Nanobody variants against a halobacterial PRC-barrel protein

The target is a PRC-barrel domain-containing protein from Halobacteria.

Target sequence: MRLSDKDEGKHVVNKAGKKIGMVSRVEGNHAYVDPDPGITDTIKSKLGWGDADEDTYPVDESDIESMDDDEIKLNR

Starting nanobody, numbered sequentially along the chain: EVQLVESGGGLVQPGRSLTLSCAASGFTVIDYPMGWYRQAPGKQRELVAAIFELVPMMADSVKGRFTISRDNAKNSIYLQMNSLRPEDTALYYCAAVAEDSNTLYWGQGTQVTVSS

Folding the sequences together gives this model.
Amino acid sequence: MRLSDKDEGKHVVNKAGKKIGMVSRVEGNHAYVDPDPGITDTIKSKLGWGDADEDTYPVDESDIESMDDDEIKLNR
Amino acid sequence: EVQLVESGGGLVQPGRSLTLSCAASGFTVIDYPMGWYRQAPGKQRELVAAIFELVPMMADSVKGRFTISRDNAKNSIYLQMNSLRPEDTALYYCAAVAEDSNTLYWGQGTQVTVSS
């Protein structure tokens, strides 16, 4: 299963099928994921950083369980 | 009973790396926001890195140098600390959010000392 720029804009879901972000950019073996605001807001409110900005984070091809036209599903 | 046990701290030279581990029991790390905090002598405890739903967030002061990760099979989170600096010297704590509250469960801490 290979990442390409065709995967940009896909939703990223965890193993349970919960949306955790969206692919912003693909570079090499990594999808750079724009995190879901609900998750980052929870981190900020529960742990700290009330005014911190969200960054994209890399997801490696090896973490991907499956893909379709709309989604990348992680194996975790 | 919830327990968090940190390990991996030590004395290292500037520019070197350490990996901190936090083994959790009494809950599943998948389900809760978790983070690494640090406290230097005479300073307030500060959040350094956090993870929830596989989404990591990092403090600006450690972006590009530290990485947080989760291992569901070992019920643990990790802090990979690269390019360490003297200002990273602190007691590092693992924390998890208690269900149904804003209360944090804390580990005992593991000391990281970065010095020539």

Every structure and outcome here comes from computed predictions, not from measurement.

Trial 1 makes P33→I + L54→E + S101→I in the binder. P33, in CDR1, rests on target L47; L54, in CDR2, lies against target I20 and R76; and S101, in CDR3, grazes target K46. The variant is predicted to bind more tightly than the start and becomes the best design so far. I33 reaches target T42, I43, K46 and L47, E54 forms a salt bridge with target R76, and the backbone of I101 hydrogen-bonds to target K46. Fuller coverage of the target helix plausibly helps, though no single change can take the credit.

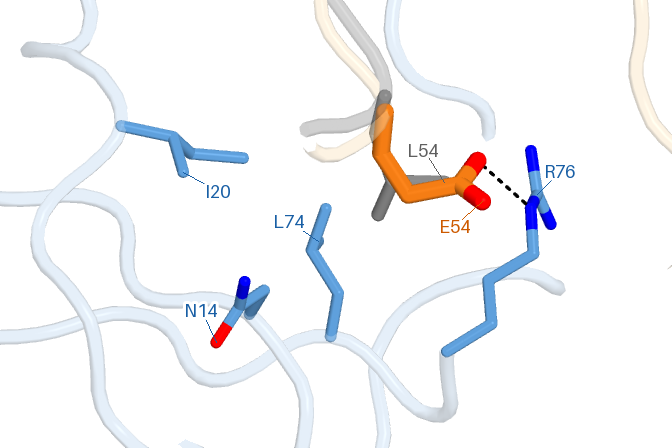
L54→E beside target N14, I20, L74 and R76, with the old side chain gray, the new one orange and target residues blue. Throughout, dashed lines are the polar contacts of just the one model drawn; the discussion ignores those that don't recur across predictions.

Trial 2 tries E54→F + P56→T. Binder E54 pairs with target R76, and P56 sits against target Y57. With these changes, the modelled association deteriorates sharply, and neither is kept. F54 touches target I20, Y57, L74 and R76 but cannot form the salt bridge, while T56 leaves target Y57. Losing the proline's ring packing and backbone rigidity may outweigh the added hydrophobic contact.

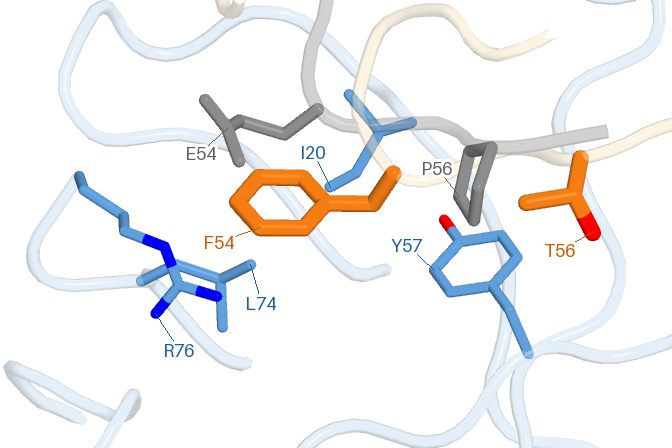
E54→F + P56→T beside target I20, Y57, L74 and R76.

Trial 3, E54→L + P56→T, replaces the same partners of target R76 and Y57. The pair is a large loss for predicted binding and is dropped. L54 meets target I20, Y57 and R76, while T56 only brushes target D55. Suspicion falls on the threonine shared with trial 2, although both variants also give up the salt bridge.

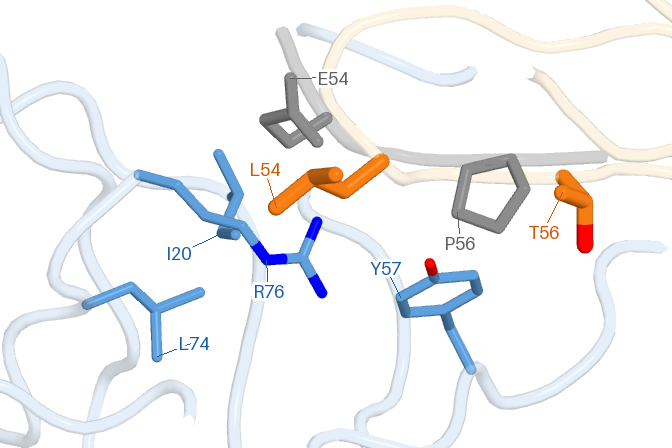
E54→L + P56→T with target I20, Y57, L74 and R76.

Trial 4 makes F52→L + E53→I + A59→I. Binder F52 covers target I39, T42 and I43; E53 touches target I39, hydrogen-bonds to N14 and pairs with K18; and A59 grazes target W49. The prediction is a much worse binder, so the trial 1 design stays. L52 keeps the same neighbours, I53 keeps its packing without the polar bonds, and I59 presses on target W49. Leucine may cover the helix less well than a ring does, but the three effects cannot be separated.

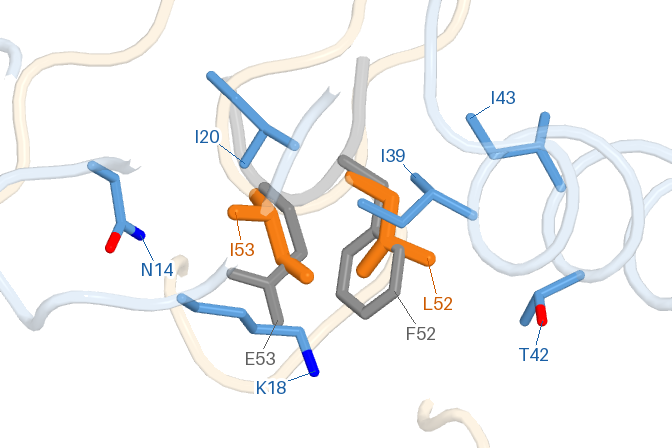
F52→L + E53→I near target N14, K18, I39, T42 and I43.

Trial 5 tries E53→N + N102→D. Binder E53 bonds to target N14 and K18, and N102 hydrogen-bonds to target K46. Tighter binding is computed for this pair, and both changes are carried forward. N53 still lies against target K18 and I39 without either polar bond, while D102 forms a salt bridge with target K46. A charge pair may be worth more at target K46 than at K18.

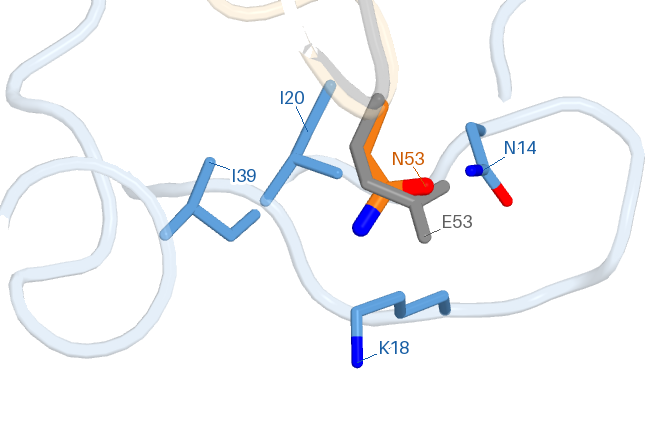
E53→N beside target N14, K18, I20 and I39.

Trial 6 makes E54→Y + V55→I + D100→N. In the best design so far, binder E54 leans on target R76, V55 nestles among target I20, P35, I39 and Y57, and D100 has no lasting contact. This variant's predicted binding is far weaker, and it is set aside. Y54 adds target N14, I55 keeps the valine's neighbours, and N100 remains unengaged. The contacts do not explain the drop, though crowding by the larger side chains is possible.

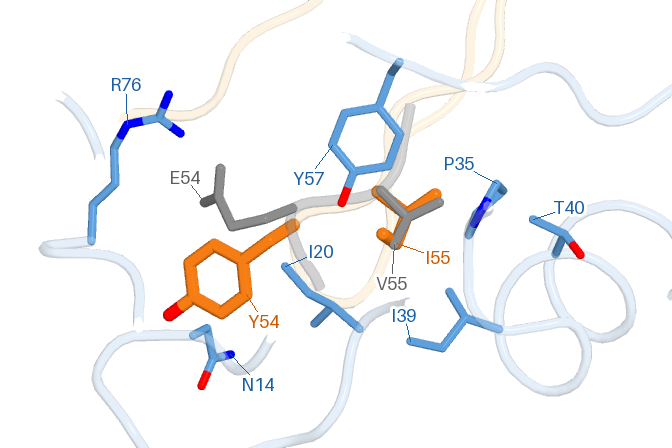
E54→Y + V55→I among target N14, I20, P35, I39, Y57 and R76.

Trial 7 tries A50→P + E99→R. Binder A50 touches target W49, while E99 touches target T42 and hydrogen-bonds through its backbone to target K46. The prediction flags the pair as looser than the best design so far, and it is not kept. P50 adds target I43 and L47, but R99 loses target T42, and binder Y37 loses its hydrogen bond to the backbone of target L47. Proline may strain the binder's backbone, and arginine may be unwelcome near the target's positive K46.

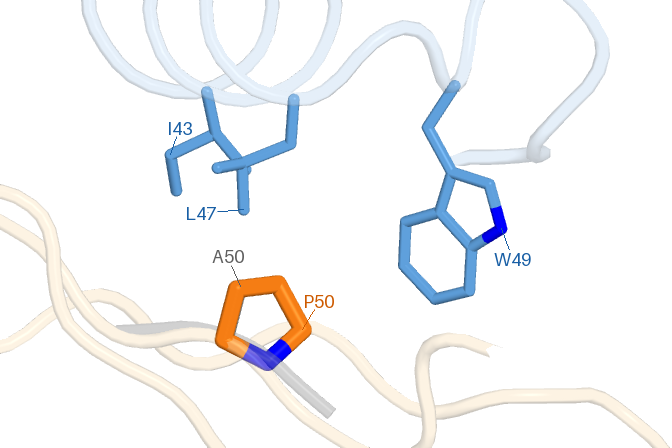
A50→P beside target I43, L47 and W49.

Trial 8, A50→S + E99→D, again replaces the alanine on target W49 and the glutamate by target T42 and K46. With these changes, the modelled association seems to deteriorate, so the trial 5 design stays. S50 only skims target I43, L47 and W49, and D99 keeps the backbone bond but loses target T42. A hydroxyl probably suits this hydrophobic patch poorly. Both replacements of E99 lose the same contact, so its shape may matter as well as its charge.

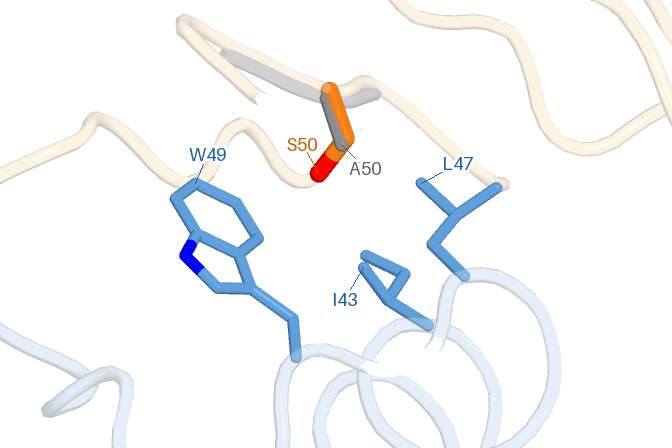
A50→S beside target I43, L47 and W49.

Trial 9 makes N53→W + M57→D. Binder N53 touches target K18 and I39, and M57 spreads across target T40, I43, K44, W49, A52 and E54. The pair is a heavy loss for predicted binding and is discarded. W53 moves to target I20 and L74. D57 retains only the packing on target W49 and sits near the like charge of target E54. Lost hydrophobic contact and repulsion are likely contributors.

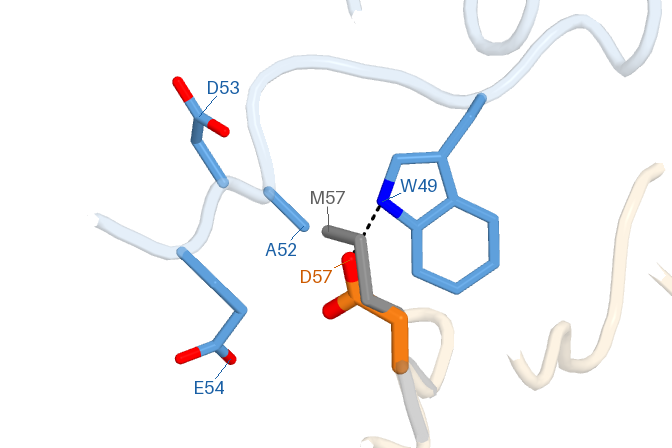
M57→D near target W49, A52, D53 and E54, with the old binder laid onto the new pose.

Trial 10 tries F52→Y + E54→L + M57→I. Binder F52 covers target I39, T42 and I43, binder E54 touches target R76, and M57 fills the patch around target I43 and W49. The prediction is a better binder, which becomes the best design so far. Y52 keeps the ring's contacts, L54 adds target I20, and I57 keeps all the methionine's partners except target A52. Binder K63 trades a salt bridge with target D55 for a hydrogen bond to the backbone of target D53. Snugger hydrophobic packing may explain the gain, which belongs to the set as a whole. Leucine's presence here also points toward P56→T as the trouble in trial 3.

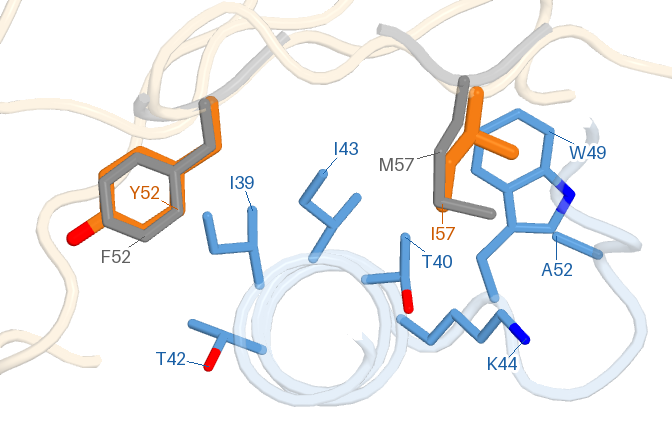
F52→Y + M57→I with target I39, T40, T42, I43, K44, W49 and A52.

Trial 11 makes I33→S + V97→F. Binder I33 lies on target I43, K46 and L47, and V97 also meets target K46. Much weaker binding is computed, and the changes are dropped. The variant cannot be placed reliably on the target, so its contacts are unknown. Serine presumably removes hydrophobic cover from the helix, and phenylalanine may overfill the valine's space.

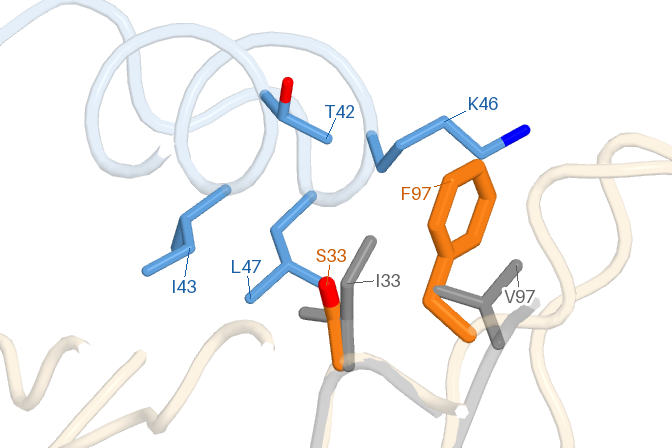
I33→S + V97→F near target T42, I43, K46 and L47, with the variant laid onto the earlier design's pose.

Trial 12 tries N53→E + I57→M + V97→I. Binder N53 touches target K18 and I39, I57 occupies the patch around target I43 and W49, and V97 meets target K46. Predicted binding is weaker than that of the best design so far, which stays. E53 regains its bonds to target N14 and K18, M57 regains target A52, and I97 remains on target K46. However, binder I33 loses target I43 and binder V55 loses target I20. The added polar bonds may not repay that lost packing.

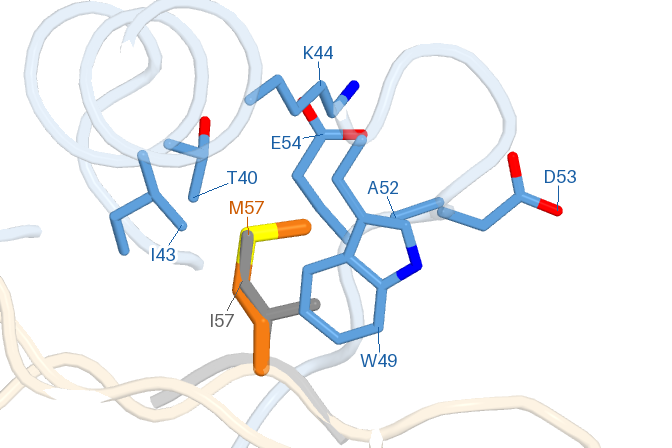
I57→M with target T40, I43, K44, W49, A52 and E54.

Trial 13 makes Y52→L + I57→E. Binder Y52 covers target I39, T42 and I43, and I57 contacts target T40, I43, K44, W49 and E54. The prediction flags this variant as far looser, and it is set aside. No dependable bound arrangement emerges. As in trial 9, an acid at position 57 would face hydrophobic residues and target E54, and as in trial 4, position 52 loses its ring. Either could be costly.

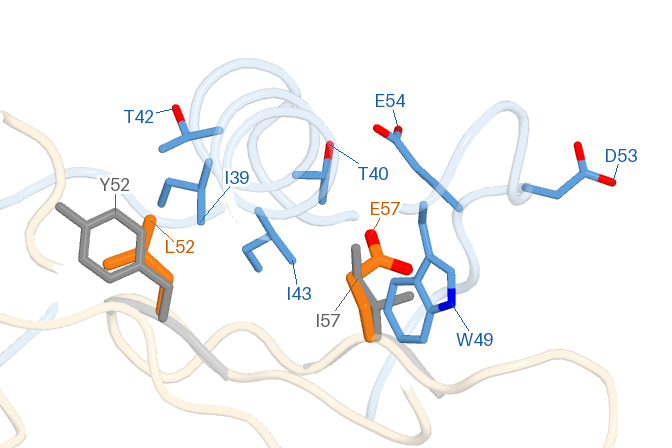
Y52→L + I57→E near target I39, T42, I43, W49, D53 and E54.

Trial 14 tries Y52→R + L54→D + I101→A. Binder Y52 rests on target I39, T42 and I43, L54 touches target I20 and R76, and the backbone of I101 bonds to target K46. With these changes, the modelled association deteriorates greatly, and none is kept. R52 adds hydrogen bonds to target T42 and the backbone of target G38 and I39, and A101 preserves the backbone bond. D54 hardly reaches target R76 and loses I20. Charged groups probably pay more to shed water here than the new bonds return.

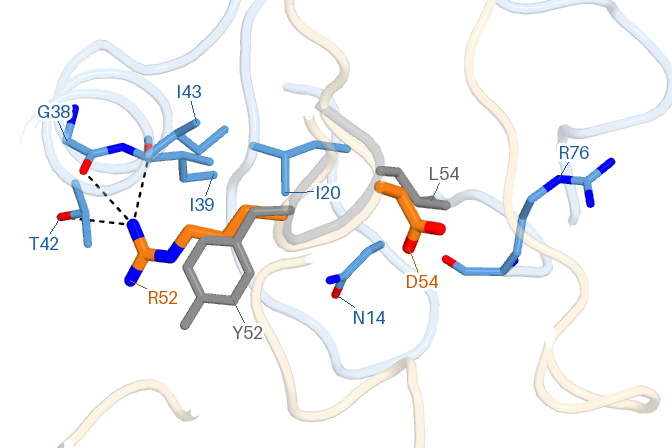
Y52→R + L54→D among target I20, G38, I39, T42, I43 and R76.

Trial 15 makes I33→V + Y52→W + P56→T. Binder I33 touches target I43, K46 and L47, Y52 touches target I39, T42 and I43, and P56 sits on target Y57. The set is a large loss for predicted binding and is dropped. V33 and W52 keep the same partners, whereas T56 only grazes target Y57. This again suggests that the proline matters, though the size changes at 33 and 52 may contribute.

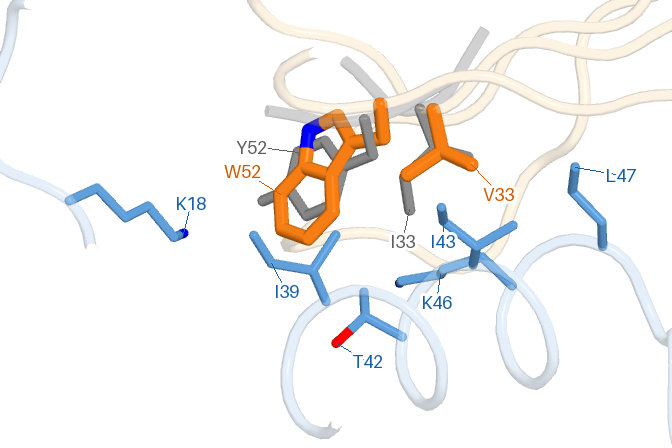
I33→V + Y52→W beside target I39, T42, I43, K46 and L47.

Trial 16 tries N53→I + A59→R. Binder N53 lies against target K18 and I39, and A59 brushes target W49. The prediction is a much worse binder, so the trial 10 design stays. I53 keeps the same neighbours and R59 settles on target W49, but binder A50 loses that tryptophan and I57 loses target K44. Bulk at 59 may displace useful packing. Trial 4 also pairs I53 with a larger residue at 59, so the two effects remain entangled.

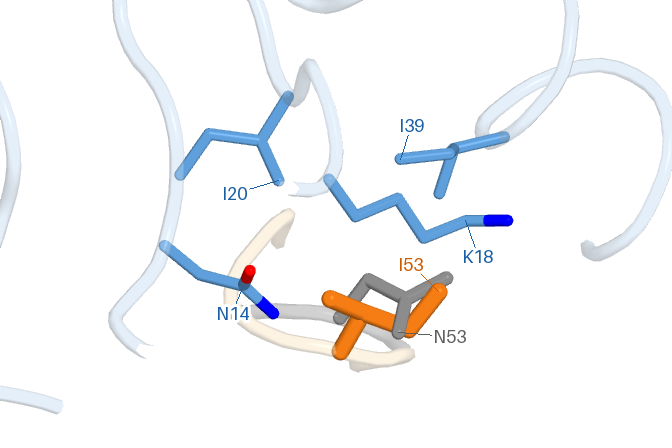
N53→I beside target N14, K18, I20 and I39.

Trial 17 makes Y52→M + P56→Y + V97→W. Binder Y52 covers target I39, T42 and I43, P56 meets target Y57, and V97 meets target K46. Far weaker binding is computed, and the changes are discarded. The complex is too uncertain for contacts to be read. Losing the ring at 52, losing the proline and crowding position 97 are all plausible causes.

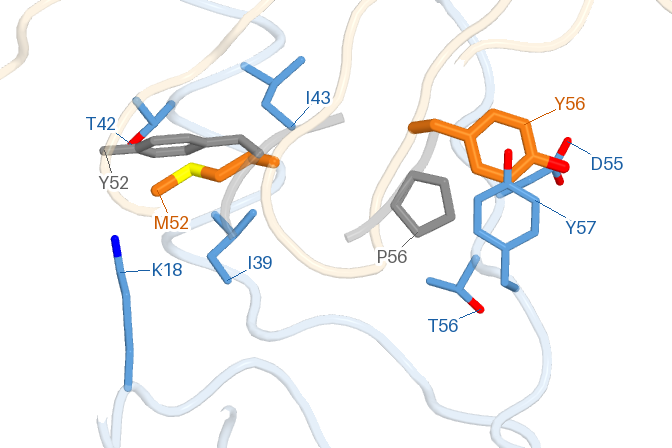
Y52→M + P56→Y near target I39, T42, I43, D55 and Y57.

Trial 18 tries P56→S + I57→W + A59→W. Binder P56 sits on target Y57, I57 contacts target T40, I43, K44, W49 and E54, and A59 skims target W49. This variant's predicted binding is far weaker than that of the best design so far, and it is not kept. S56 makes a backbone-to-backbone hydrogen bond with target Y57, W57 meets target P35, I39, I43 and E54, and W59 covers target W49 and A52. The binder shifts, and its I33 leaves target K46 and L47 for I39 and T42. The tryptophans are probably too large for the original fit.

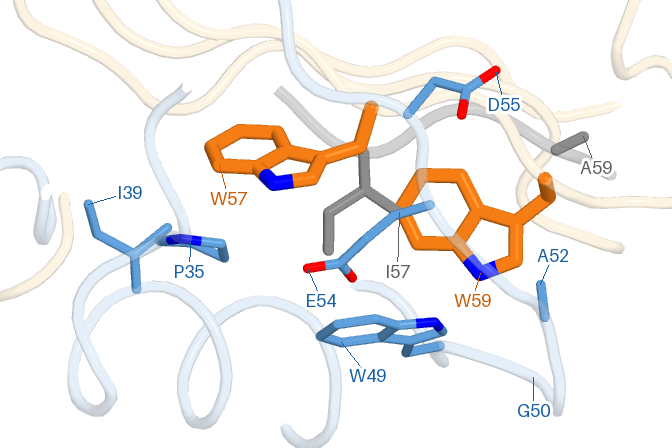
I57→W + A59→W near target P35, I39, W49, A52 and E54.

The best design overall is that of trial 10, which has a confidently modelled interface and is predicted to bind far better than the start. It carries P33→I + F52→Y + E53→N + M57→I + S101→I + N102→D, with position 54 back at its starting leucine.

Final sequence: EVQLVESGGGLVQPGRSLTLSCAASGFTVIDYIMGWYRQAPGKQRELVAAIYNLVPIMADSVKGRFTISRDNAKNSIYLQMNSLRPEDTALYYCAAVAEDIDTLYWGQGTQVTVSS

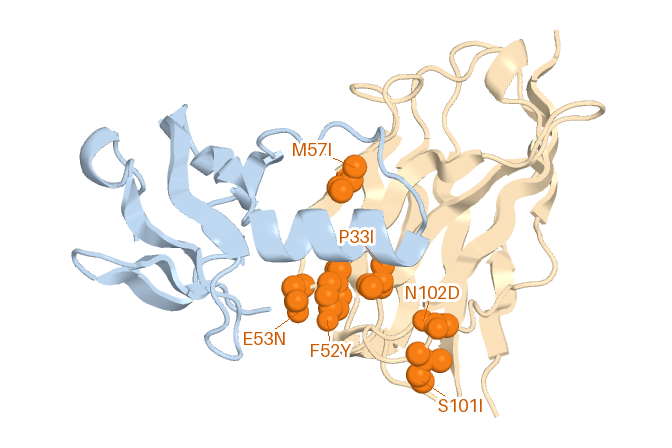
The whole final complex, with the target pale blue, the binder pale orange and the side chains that differ from the start as orange spheres.

The predictions favor a binder that covers the target's helical stretch from I39 to L47, and the nearby W49, with closely fitting, mostly hydrophobic side chains. CDR2 carries much of this interface. It fares best with alanine at 50, tyrosine or phenylalanine at 52, asparagine at 53, valine at 55, proline at 56 against target Y57, and isoleucine or methionine at 57. Binder position 54 accommodates leucine or glutamate beside target R76. In CDR1, isoleucine at 33 extends the cover of the helix. In CDR3, the favored arrangement surrounds target K46 with V97, backbone hydrogen bonds from E99 and I101, and a salt bridge from D102.

The predictions disfavor variants that replace binder P56, put an acid at 57, enlarge 59 or 97, or strip the ring from 52. Because the changes come in groups, these preferences are inferences, firmest where several trials agree. Extra contacts alone are a poor guide, since new bonds and larger side chains often accompany weaker predicted binding when existing packing is lost.